The target was large ribosomal subunit protein uL22 from Bacillota: MATRSKEKAAARKANADKRPQAHAKYIRISPRKVKIVIDLIRGKSVDEAAAILQFTPKAASPVVLKVLNSAIANAVNNQELNRDNLYVAEVYANPGPTLKRYVARSRGSASPMLKRTSHISVVLDQK

The starting binder was an antibody Fv with heavy and light variable domains: VH: EVTLKESGPALVKPTQTLTLTCTFSGFSERPDYLVLGWIRQPPGKALEWLANILNPEYKRYNPSLKNRLTISKDTSKNQVVLTMTNMDPVDTATYYCARFVQGYIVVWGQGTMVTVSS VL: DIQMTQSPSSLSASVGDRVTITCLASEDIDSFLAWYQQKPGKAPKLLIYAADTLQSGVPSRFSGSGSGTDYTLTISSLQPEDFATYYCQQHNSSPLTFGGGTKVEIK

The two are predicted to dock like this:
């Protein structure tokens, strides 16, 4: 029996971030473009964050709003927290895989176009 | 019950400035968090978006009209105000106050008809 | 600016008919498309947003589909209260733009 493996699993569970959160992976928007949007909501109450995202006409805005709403649902439904006390404690975009596409160039050549992806995370806490 | 109510003049002379006020009530969200704005519809024609606002830092105008439009929100009065300068007969339309979410409109006011003529 | 083209501009149908209205965007709008119903003398009412998401309280006979530049509103079984003008609107980018409308008349 691997007692060490069982103890490591228990330590990871004990150290896991218990704050309500949600994540979206493989989003086809670059981390830089996502960062512009998530920087607007860091530290805001969940209601203000949602309002800013609802206003902001960037491709990342509806995606981040969906992640935020999932995190709120986890807080309210799974942890029975009061929505009025929730704020965006952490929000970040990590690089995902870079995808290649090919676009035609003049004179019959083609060149690769890189499409960056993001993994987006929203972590809530109580005030 | 959620309501949006437009008020303002029914008749405006060419070159004058139009001021429209939208009074909103019944939303569960705080006034500070509502994205509100204006759409117009000339008689028998399609809808045209004019502007929307969350707060003074977050407001947007139709670029074809941007030099003529000003939008503001007074959360203490539950009001959104649209000002449109240099009115012309082509601006004759029904003007709607609206609640926006992600660029689509979830709540429309009843609309107010504004006629521009000499 | 993204131009929205609706077709047909008008149509006649009988109660119980399946009605299909199309909306073409001048560029990819990534399924950020809304549909509104407007009855004479009334403000528009939201039916569908994000191409296929039915607004709360809207009858299930209404459905939306499409992607890219091509979108469709379908009324599966037309009812007398569905006599109205229907508008599409892209909510992908500023300025927000509307289609020219489709008037649905009852035969």
């Amino acid at each position: 029996m691997a007692t060490r493996s069982k103890e490591k699993a228990a330590a990871r569970k004990a150290n896991a971030d218990k704050r309500p959160q949600a994540h979206a992976k493989y989003i086809r928007i670059s981390p830089r473009k996502v960062k512009i949007v998530i920087d607007l909501i860091r530290g805001k109450s969940v209601d203000e964050a949602a309002a800013i995202l609802q206003f902001t006409p960037k491709a990342a805005s509806p995606v981040v709003l969906k992640v935020l709403n999932s995190a709120i649902a986890n807080a309210v439904n799974n942890q029975e927290l009061n929505r009025d006390n929730l704020y965006v404690a952490e929000v970040y975009a990590n690089p995902g895989p870079t995808l290649k596409r090919y676009v035609a160039r003049s004179r019959g050549s083609a060149s690769p176009m890189l499409k960056r992806t993001s993994h987006i995370s929203v972590v809530l806490d109580q005030k | 019950e959620v309501t949006l109510k437009e008020s303002g003049p029914a008749l405006v002379k060419p070159t004058q400035t139009l001021t429209l006020t939208c009074t909103f009530s019944g939303f569960s969200e705080r006034p500070d968090y509502l994205v509100l704005g204006w759409i117009r519809q000339p008689p028998g024609k399609a809808l045209e978006w004019l502007a929307n606002i969350l707060n003074p830092e977050y407001k947007r105008y139709n670029p074809s009209l941007k030099n003529r439009l000003t939008i503001s929100k007074d959360t203490s009065k539950n009001q959104v105000v649209l000002t449109m300068t240099n009115m012309d007969p082509v601006d004759t339309a029904t003007y709607y106050c609206a609640r926006f979410v992600q660029g689509y409109i979830v709540v429309w006011g009843q609309g107010t008809m504004v006629t521009v003529s000499s | 600016d993204i131009q929205m083209t609706q077709s047909p501009s008008s149509l006649s149908a009988s109660v119980g008919d399946r009605v299909t209205i199309t909306c073409l965007a001048s560029e990819d709008i990534d399924s950020f498309l809304a549909w509104y119903q407007q009855k004479p003398g009334k403000a528009p009412k939201l039916l569908i947003y994000a191409a296929d998401t039915l607004q709360s309280g809207v009858p299930s006979r209404f459905s939306g589909s499409g992607s890219g530049t091509d979108y469709t509103l379908t009324i599966s079984s037309l009812q007398p209260e569905d006599f109205a003008t229907y508008y599409c609107q892209q909510h992908n980018s500023s300025p927000l733009t509307f289609g020219g409308g489709t008037k649905v008349e009852i035969k």

The site centred on a helical stretch of the target from Asp47 to Phe55, the following loop from Thr56 to Ala59, and the start of the next helix. In the starting design, heavy Val35, Leu54, Tyr58 and Arg60 surrounded target Phe55, while heavy Tyr33 lay near target Asp47. CDR-H3 met target Gln54, and light Phe32 touched target Pro62.

Binder residues are labelled heavy or light and numbered sequentially along each chain, not by an antibody scheme. Every structure, and every gain, loss or lack of change, was computed rather than measured.

## Step 1: heavy Tyr58

Valine in place of heavy Tyr58 ranked worse than the starting design. The tyrosine, in CDR-H2, had rested against target Ile52 and Phe55. The variant could not be placed reliably, but a short, branched side chain probably covered these hydrophobic residues less well than a ring.

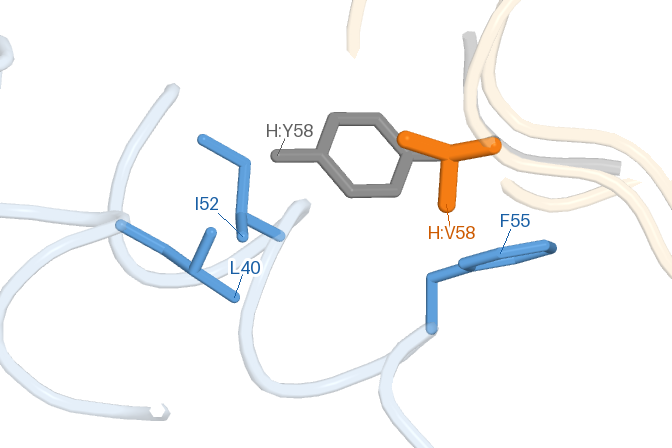
Valine (orange) in place of heavy Tyr58 (gray), overlaid on the earlier pose, with target Leu40, Ile52 and Phe55 (blue). Only one of the repeated predictions is pictured each time, with dashes for its possible hydrogen bonds; the description keeps to bonds found in a majority of the models.

## Step 2: heavy Tyr33

In CDR-H1, valine in place of heavy Tyr33 was predicted to be damaging. The tyrosine had stretched across target Asp47, Glu48 and Ala51. Reduced reach along this helix was a possible cause, although no dependable model of the variant complex emerged.

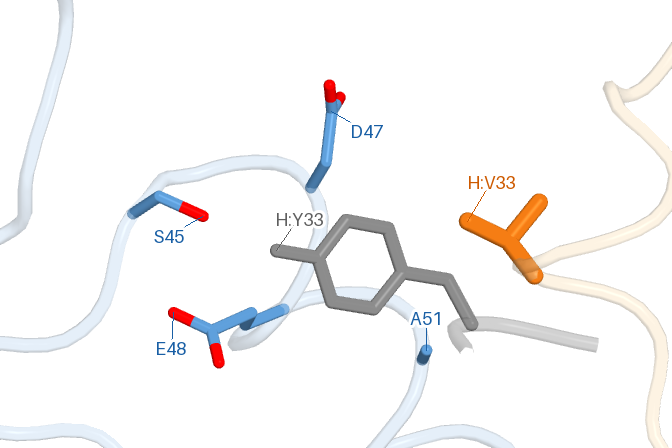
Valine in place of heavy Tyr33, with target Ser45, Asp47, Glu48 and Ala51.

## Step 3: heavy Tyr33

Alanine in place of heavy Tyr33 underperformed the starting design in silico. A methyl group could presumably replace little of the ring's contact with target Asp47, Glu48 and Ala51, but the variant's binding geometry was uncertain.

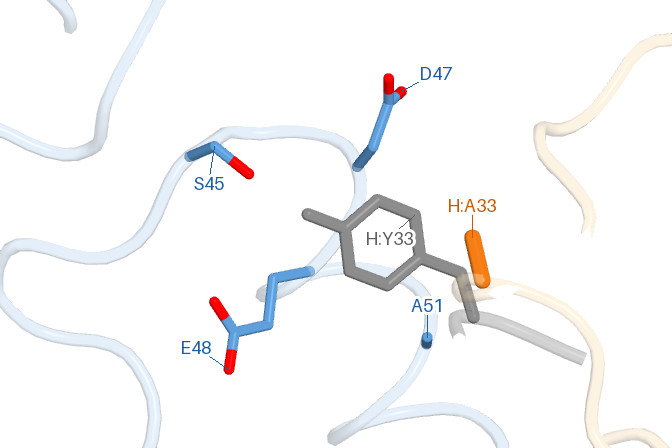
Alanine in place of heavy Tyr33, with target Ser45, Asp47, Glu48 and Ala51.

## Step 4: heavy Leu54

With tyrosine in place of heavy Leu54, the Fv was predicted to bind far worse. This CDR-H2 leucine had nestled among target Ala51, Ile52 and Phe55, a nonpolar patch suited to an aliphatic side chain. The larger ring may have crowded it, though the new contacts could not be established.

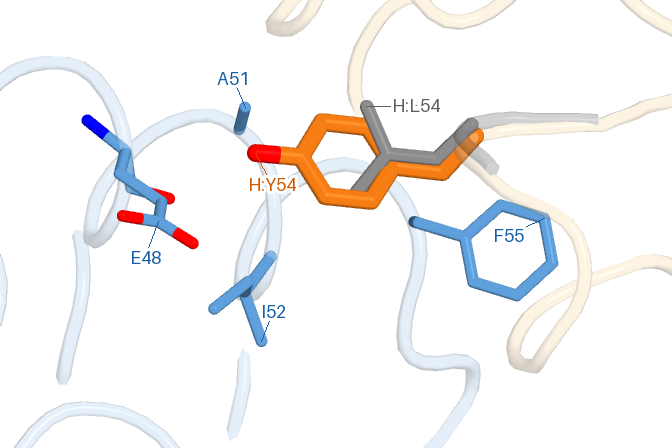
Tyrosine in place of heavy Leu54, overlaid on the earlier pose, with target Glu48, Ala51, Ile52 and Phe55.

## Step 5: heavy Leu54

Phenylalanine in place of heavy Leu54 also ranked far worse, again without a trustworthy pose. Because phenylalanine lacks tyrosine's hydroxyl, the shared result suggested that ring size or shape was the difficulty beside target Ala51, Ile52 and Phe55.

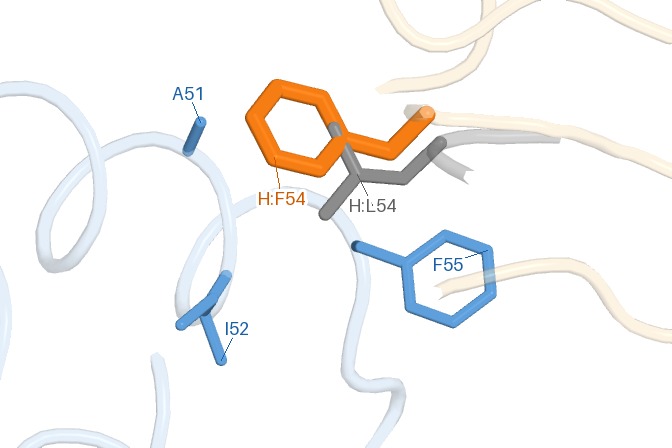
Phenylalanine in place of heavy Leu54, with target Ala51, Ile52 and Phe55.

## Step 6: heavy Tyr58

Isoleucine in place of heavy Tyr58 was predicted to destabilize the complex. Its position relative to target Ile52 and Phe55 was unresolved, but, as with valine, hydrophobicity alone seemed insufficient to replace the ring. The starting design remained the running best.

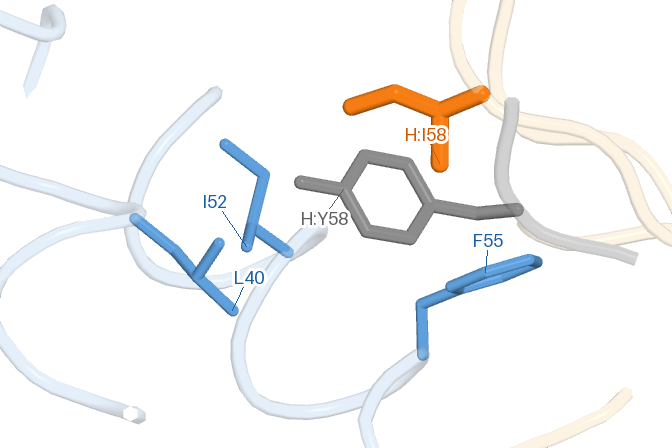
Isoleucine in place of heavy Tyr58, with target Leu40, Ile52 and Phe55.

## Step 7: light Ser94

Tyrosine in place of light Ser94 ranked far better, and this variant became the running best. The CDR-L3 serine had made no consistent contact with the target. The tyrosine lay against target Phe55 and Pro57 and hydrogen-bonded to the backbone of that phenylalanine, while heavy Val35 gained contact with target Gln54. The longer side chain apparently bridged a gap, providing both a nonpolar face and a polar tip.

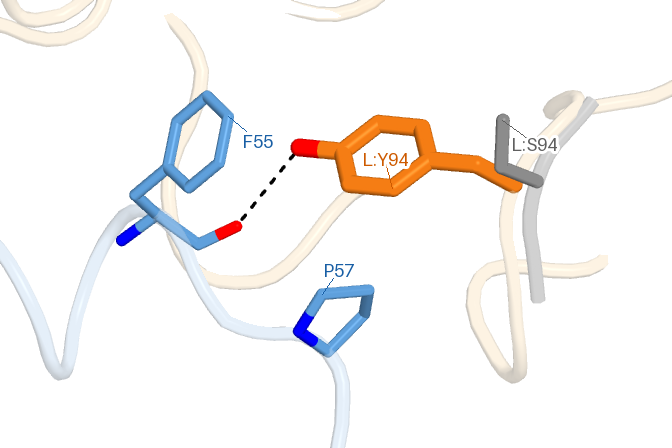
Tyrosine in place of light Ser94, with the old binder overlaid on the new pose beside target Phe55 and Pro57.

## Step 8: light His91

Tyrosine in place of light His91 was predicted to be severely damaging to the new running best. This CDR-L3 histidine had only grazed target Pro57, and the variant gave no reliable pose. The contacts did not explain so large a loss.

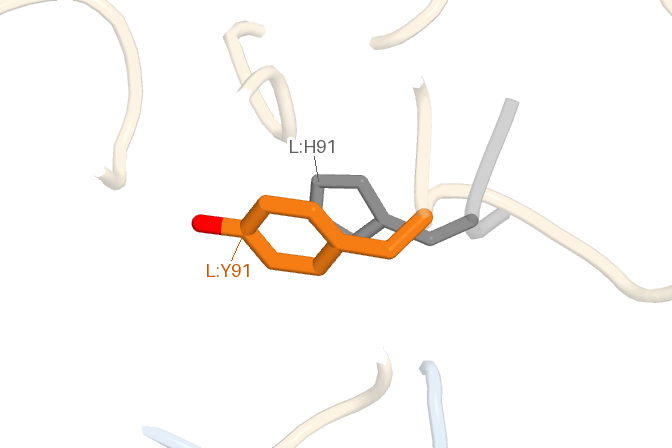
Tyrosine in place of light His91, with no target residue near enough to be drawn.

## Step 9: heavy Tyr33

Tryptophan in place of heavy Tyr33 was predicted to be tolerated, ranking about level with the running best. It touched target Asp47, Glu48 and Ala51, as tyrosine had. The larger ring thus found no new partner, and the mutation was not kept.

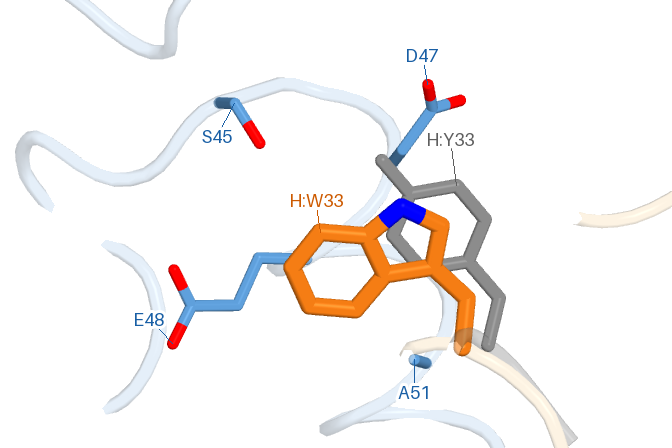
Tryptophan in place of heavy Tyr33, with target Ser45, Asp47, Glu48 and Ala51.

## Step 10: heavy Tyr33

Valine in place of heavy Tyr33, now alongside light Tyr94, underperformed the running best in silico. It retained contact with target Asp47 and Ala51 but no longer reached target Glu48, consistent with a cost for covering less of the helix in this background.

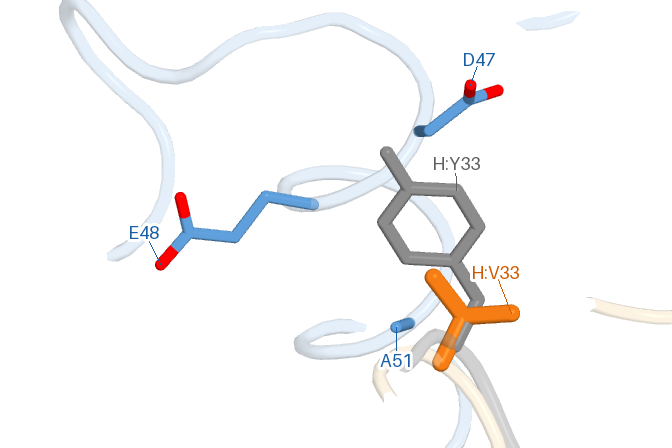
Valine in place of heavy Tyr33, with target Asp47, Glu48 and Ala51.

## Step 11: light Tyr94

The variant with histidine in place of light Tyr94 was predicted to bind far worse. Histidine still touched target Phe55 and Pro57, but the hydrogen bond to the target backbone disappeared, as did the contact between heavy Val35 and target Gln54. A ring alone therefore seemed inadequate. Neither histidine nor serine appeared able to place a donor where tyrosine held its hydroxyl.

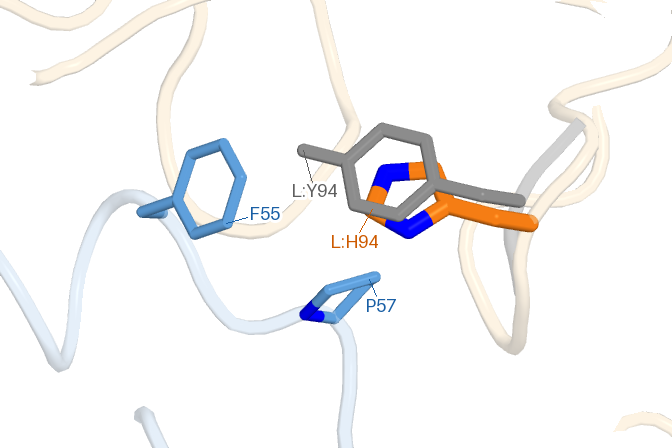
Histidine in place of light Tyr94, with target Phe55 and Pro57.

## Step 12: heavy Gln102

Phenylalanine in place of heavy Gln102 was predicted to be highly advantageous and was carried forward with light Tyr94. In the preceding running best, this CDR-H3 glutamine had contacted target Gln54, Ser61 and Pro62. Phenylalanine kept those partners, preserved the main-chain hydrogen bond with target Gln54, and also pressed against target Leu53 and Leu65. Covering these leucines with a nonpolar ring probably accounted for the gain.

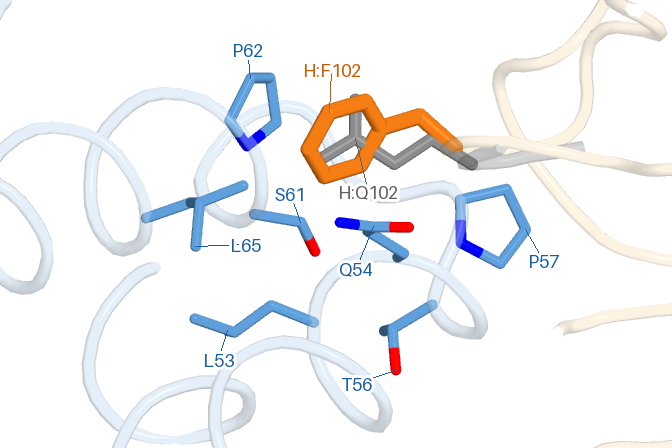
Phenylalanine in place of heavy Gln102, with target residues including Leu53, Gln54, Ser61, Pro62 and Leu65.

## Step 13: light Asn92

Tyrosine in place of light Asn92 left the ranking essentially unchanged and was not retained. Both residues merely brushed target Pro57 and Lys58 from CDR-L3, so the added aromatic surface seemed to go unused.

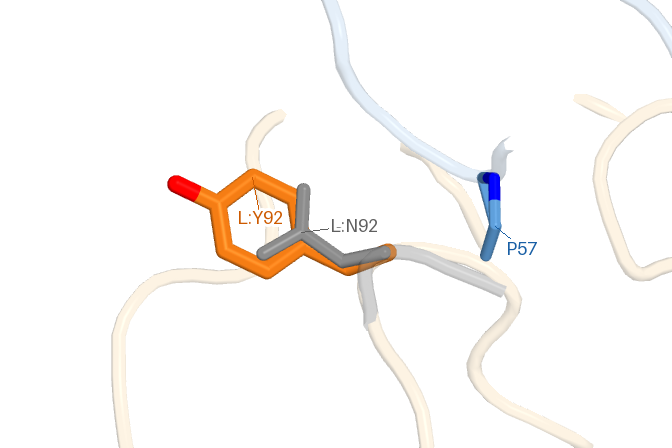
Tyrosine in place of light Asn92, with target Pro57.

## Step 14: heavy Tyr58

Histidine in place of heavy Tyr58 was predicted to be tolerated, and the running best stayed as it was. The imidazole maintained tyrosine's contacts with target Ile52 and Phe55. A flat ring may have been the main requirement here, although valine and isoleucine had been tested in an earlier background.

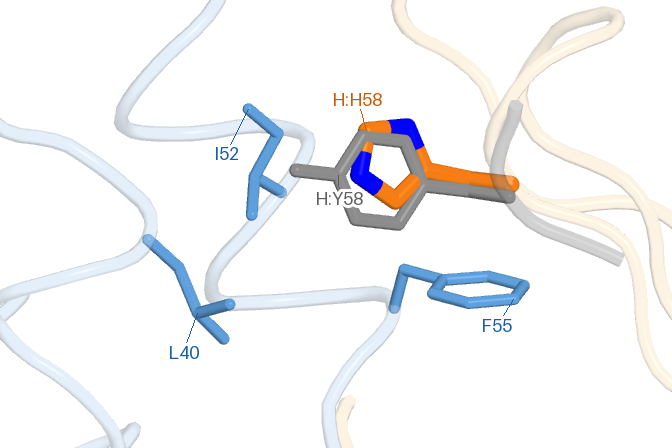
Histidine in place of heavy Tyr58, with target Leu40, Ile52 and Phe55.

## Step 15: heavy Tyr33

Valine in place of heavy Tyr33, with heavy Phe102 now present, ranked about the same as the running best and was not adopted. Valine again touched target Asp47 and Ala51 but missed target Glu48. Elsewhere, heavy Arg30 gained packing and a salt bridge with target Asp47, while heavy Glu57 approached the similarly charged target Glu48. Target Gln54 lost its contact with heavy Val35 and its hydrogen bond from heavy Arg99. The salt bridge may have offset these costs, or heavy Phe102 may have made the tyrosine less important.

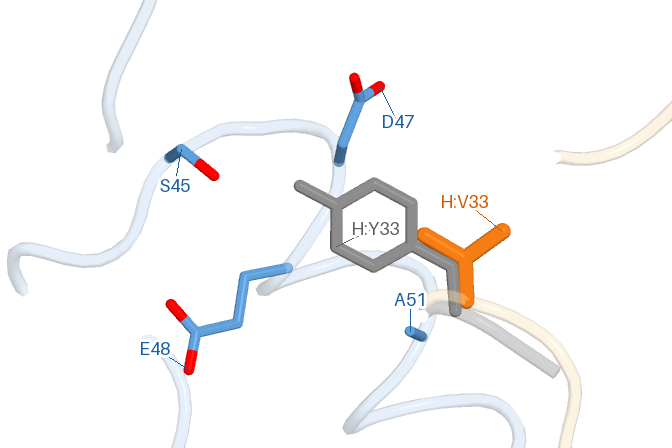
Valine in place of heavy Tyr33, with target Ser45, Asp47, Glu48 and Ala51.

## Step 16: light Phe32

Leucine in place of light Phe32 outperformed the running best in silico and was kept. The CDR-L1 phenylalanine had rested on target Ala59 and Pro62, whereas leucine met target Lys58 and Ala59. Light Asn92 gained a backbone hydrogen bond with target Lys58, suggesting that the smaller side chain let the loops fit together better. Heavy Glu57 also came near target Glu48, a potentially repulsive pairing.

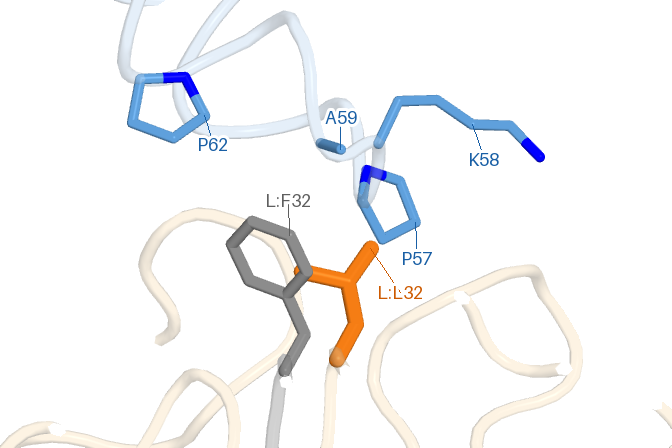
Leucine in place of light Phe32, with target Pro57, Lys58, Ala59 and Pro62.

## The resulting design

The best design overall combined heavy Phe102, light Leu32 and light Tyr94, had a confidently predicted interface, and ranked far better than the start: VH: EVTLKESGPALVKPTQTLTLTCTFSGFSERPDYLVLGWIRQPPGKALEWLANILNPEYKRYNPSLKNRLTISKDTSKNQVVLTMTNMDPVDTATYYCARFVFGYIVVWGQGTMVTVSS VL: DIQMTQSPSSLSASVGDRVTITCLASEDIDSLLAWYQQKPGKAPKLLIYAADTLQSGVPSRFSGSGSGTDYTLTISSLQPEDFATYYCQQHNSYPLTFGGGTKVEIK

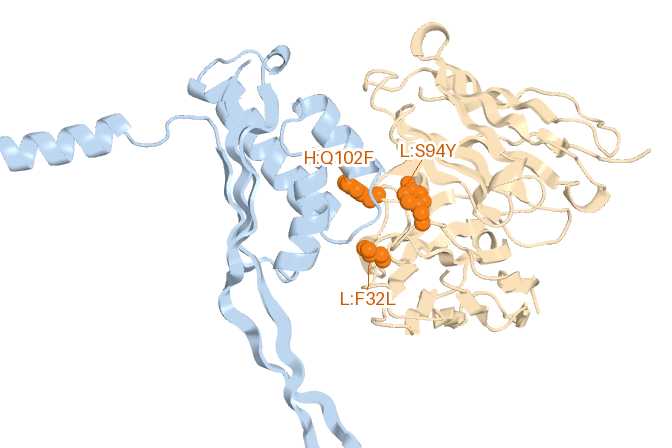
The whole final complex, with the target in pale blue, the binder in pale orange and the mutated side chains as orange spheres.

The predictions favored a binder that enclosed target Phe55 and hydrogen-bonded to the nearby backbone. The largest gains came from tyrosine at light 94, whose ring and hydroxyl both engaged the target, and phenylalanine at heavy 102, which reached target Leu53 and Leu65. Leucine was preferred to the aromatic alternatives at heavy 54 and light 32. Tyrosine or histidine suited heavy 58, and a large ring suited heavy 33, although valine was tolerated there once heavy Phe102 was present. The modelled interface also included a hydrogen bond from heavy Arg99 to target Gln54 and a salt bridge from light Asp30 to target Lys33, neither tested directly.

The predictions weighed most strongly against aromatic residues at heavy 54, tyrosine at light 91 and histidine at light 94, and less strongly against valine or isoleucine at heavy 58. Added bulk was favored only where it reached new target surface.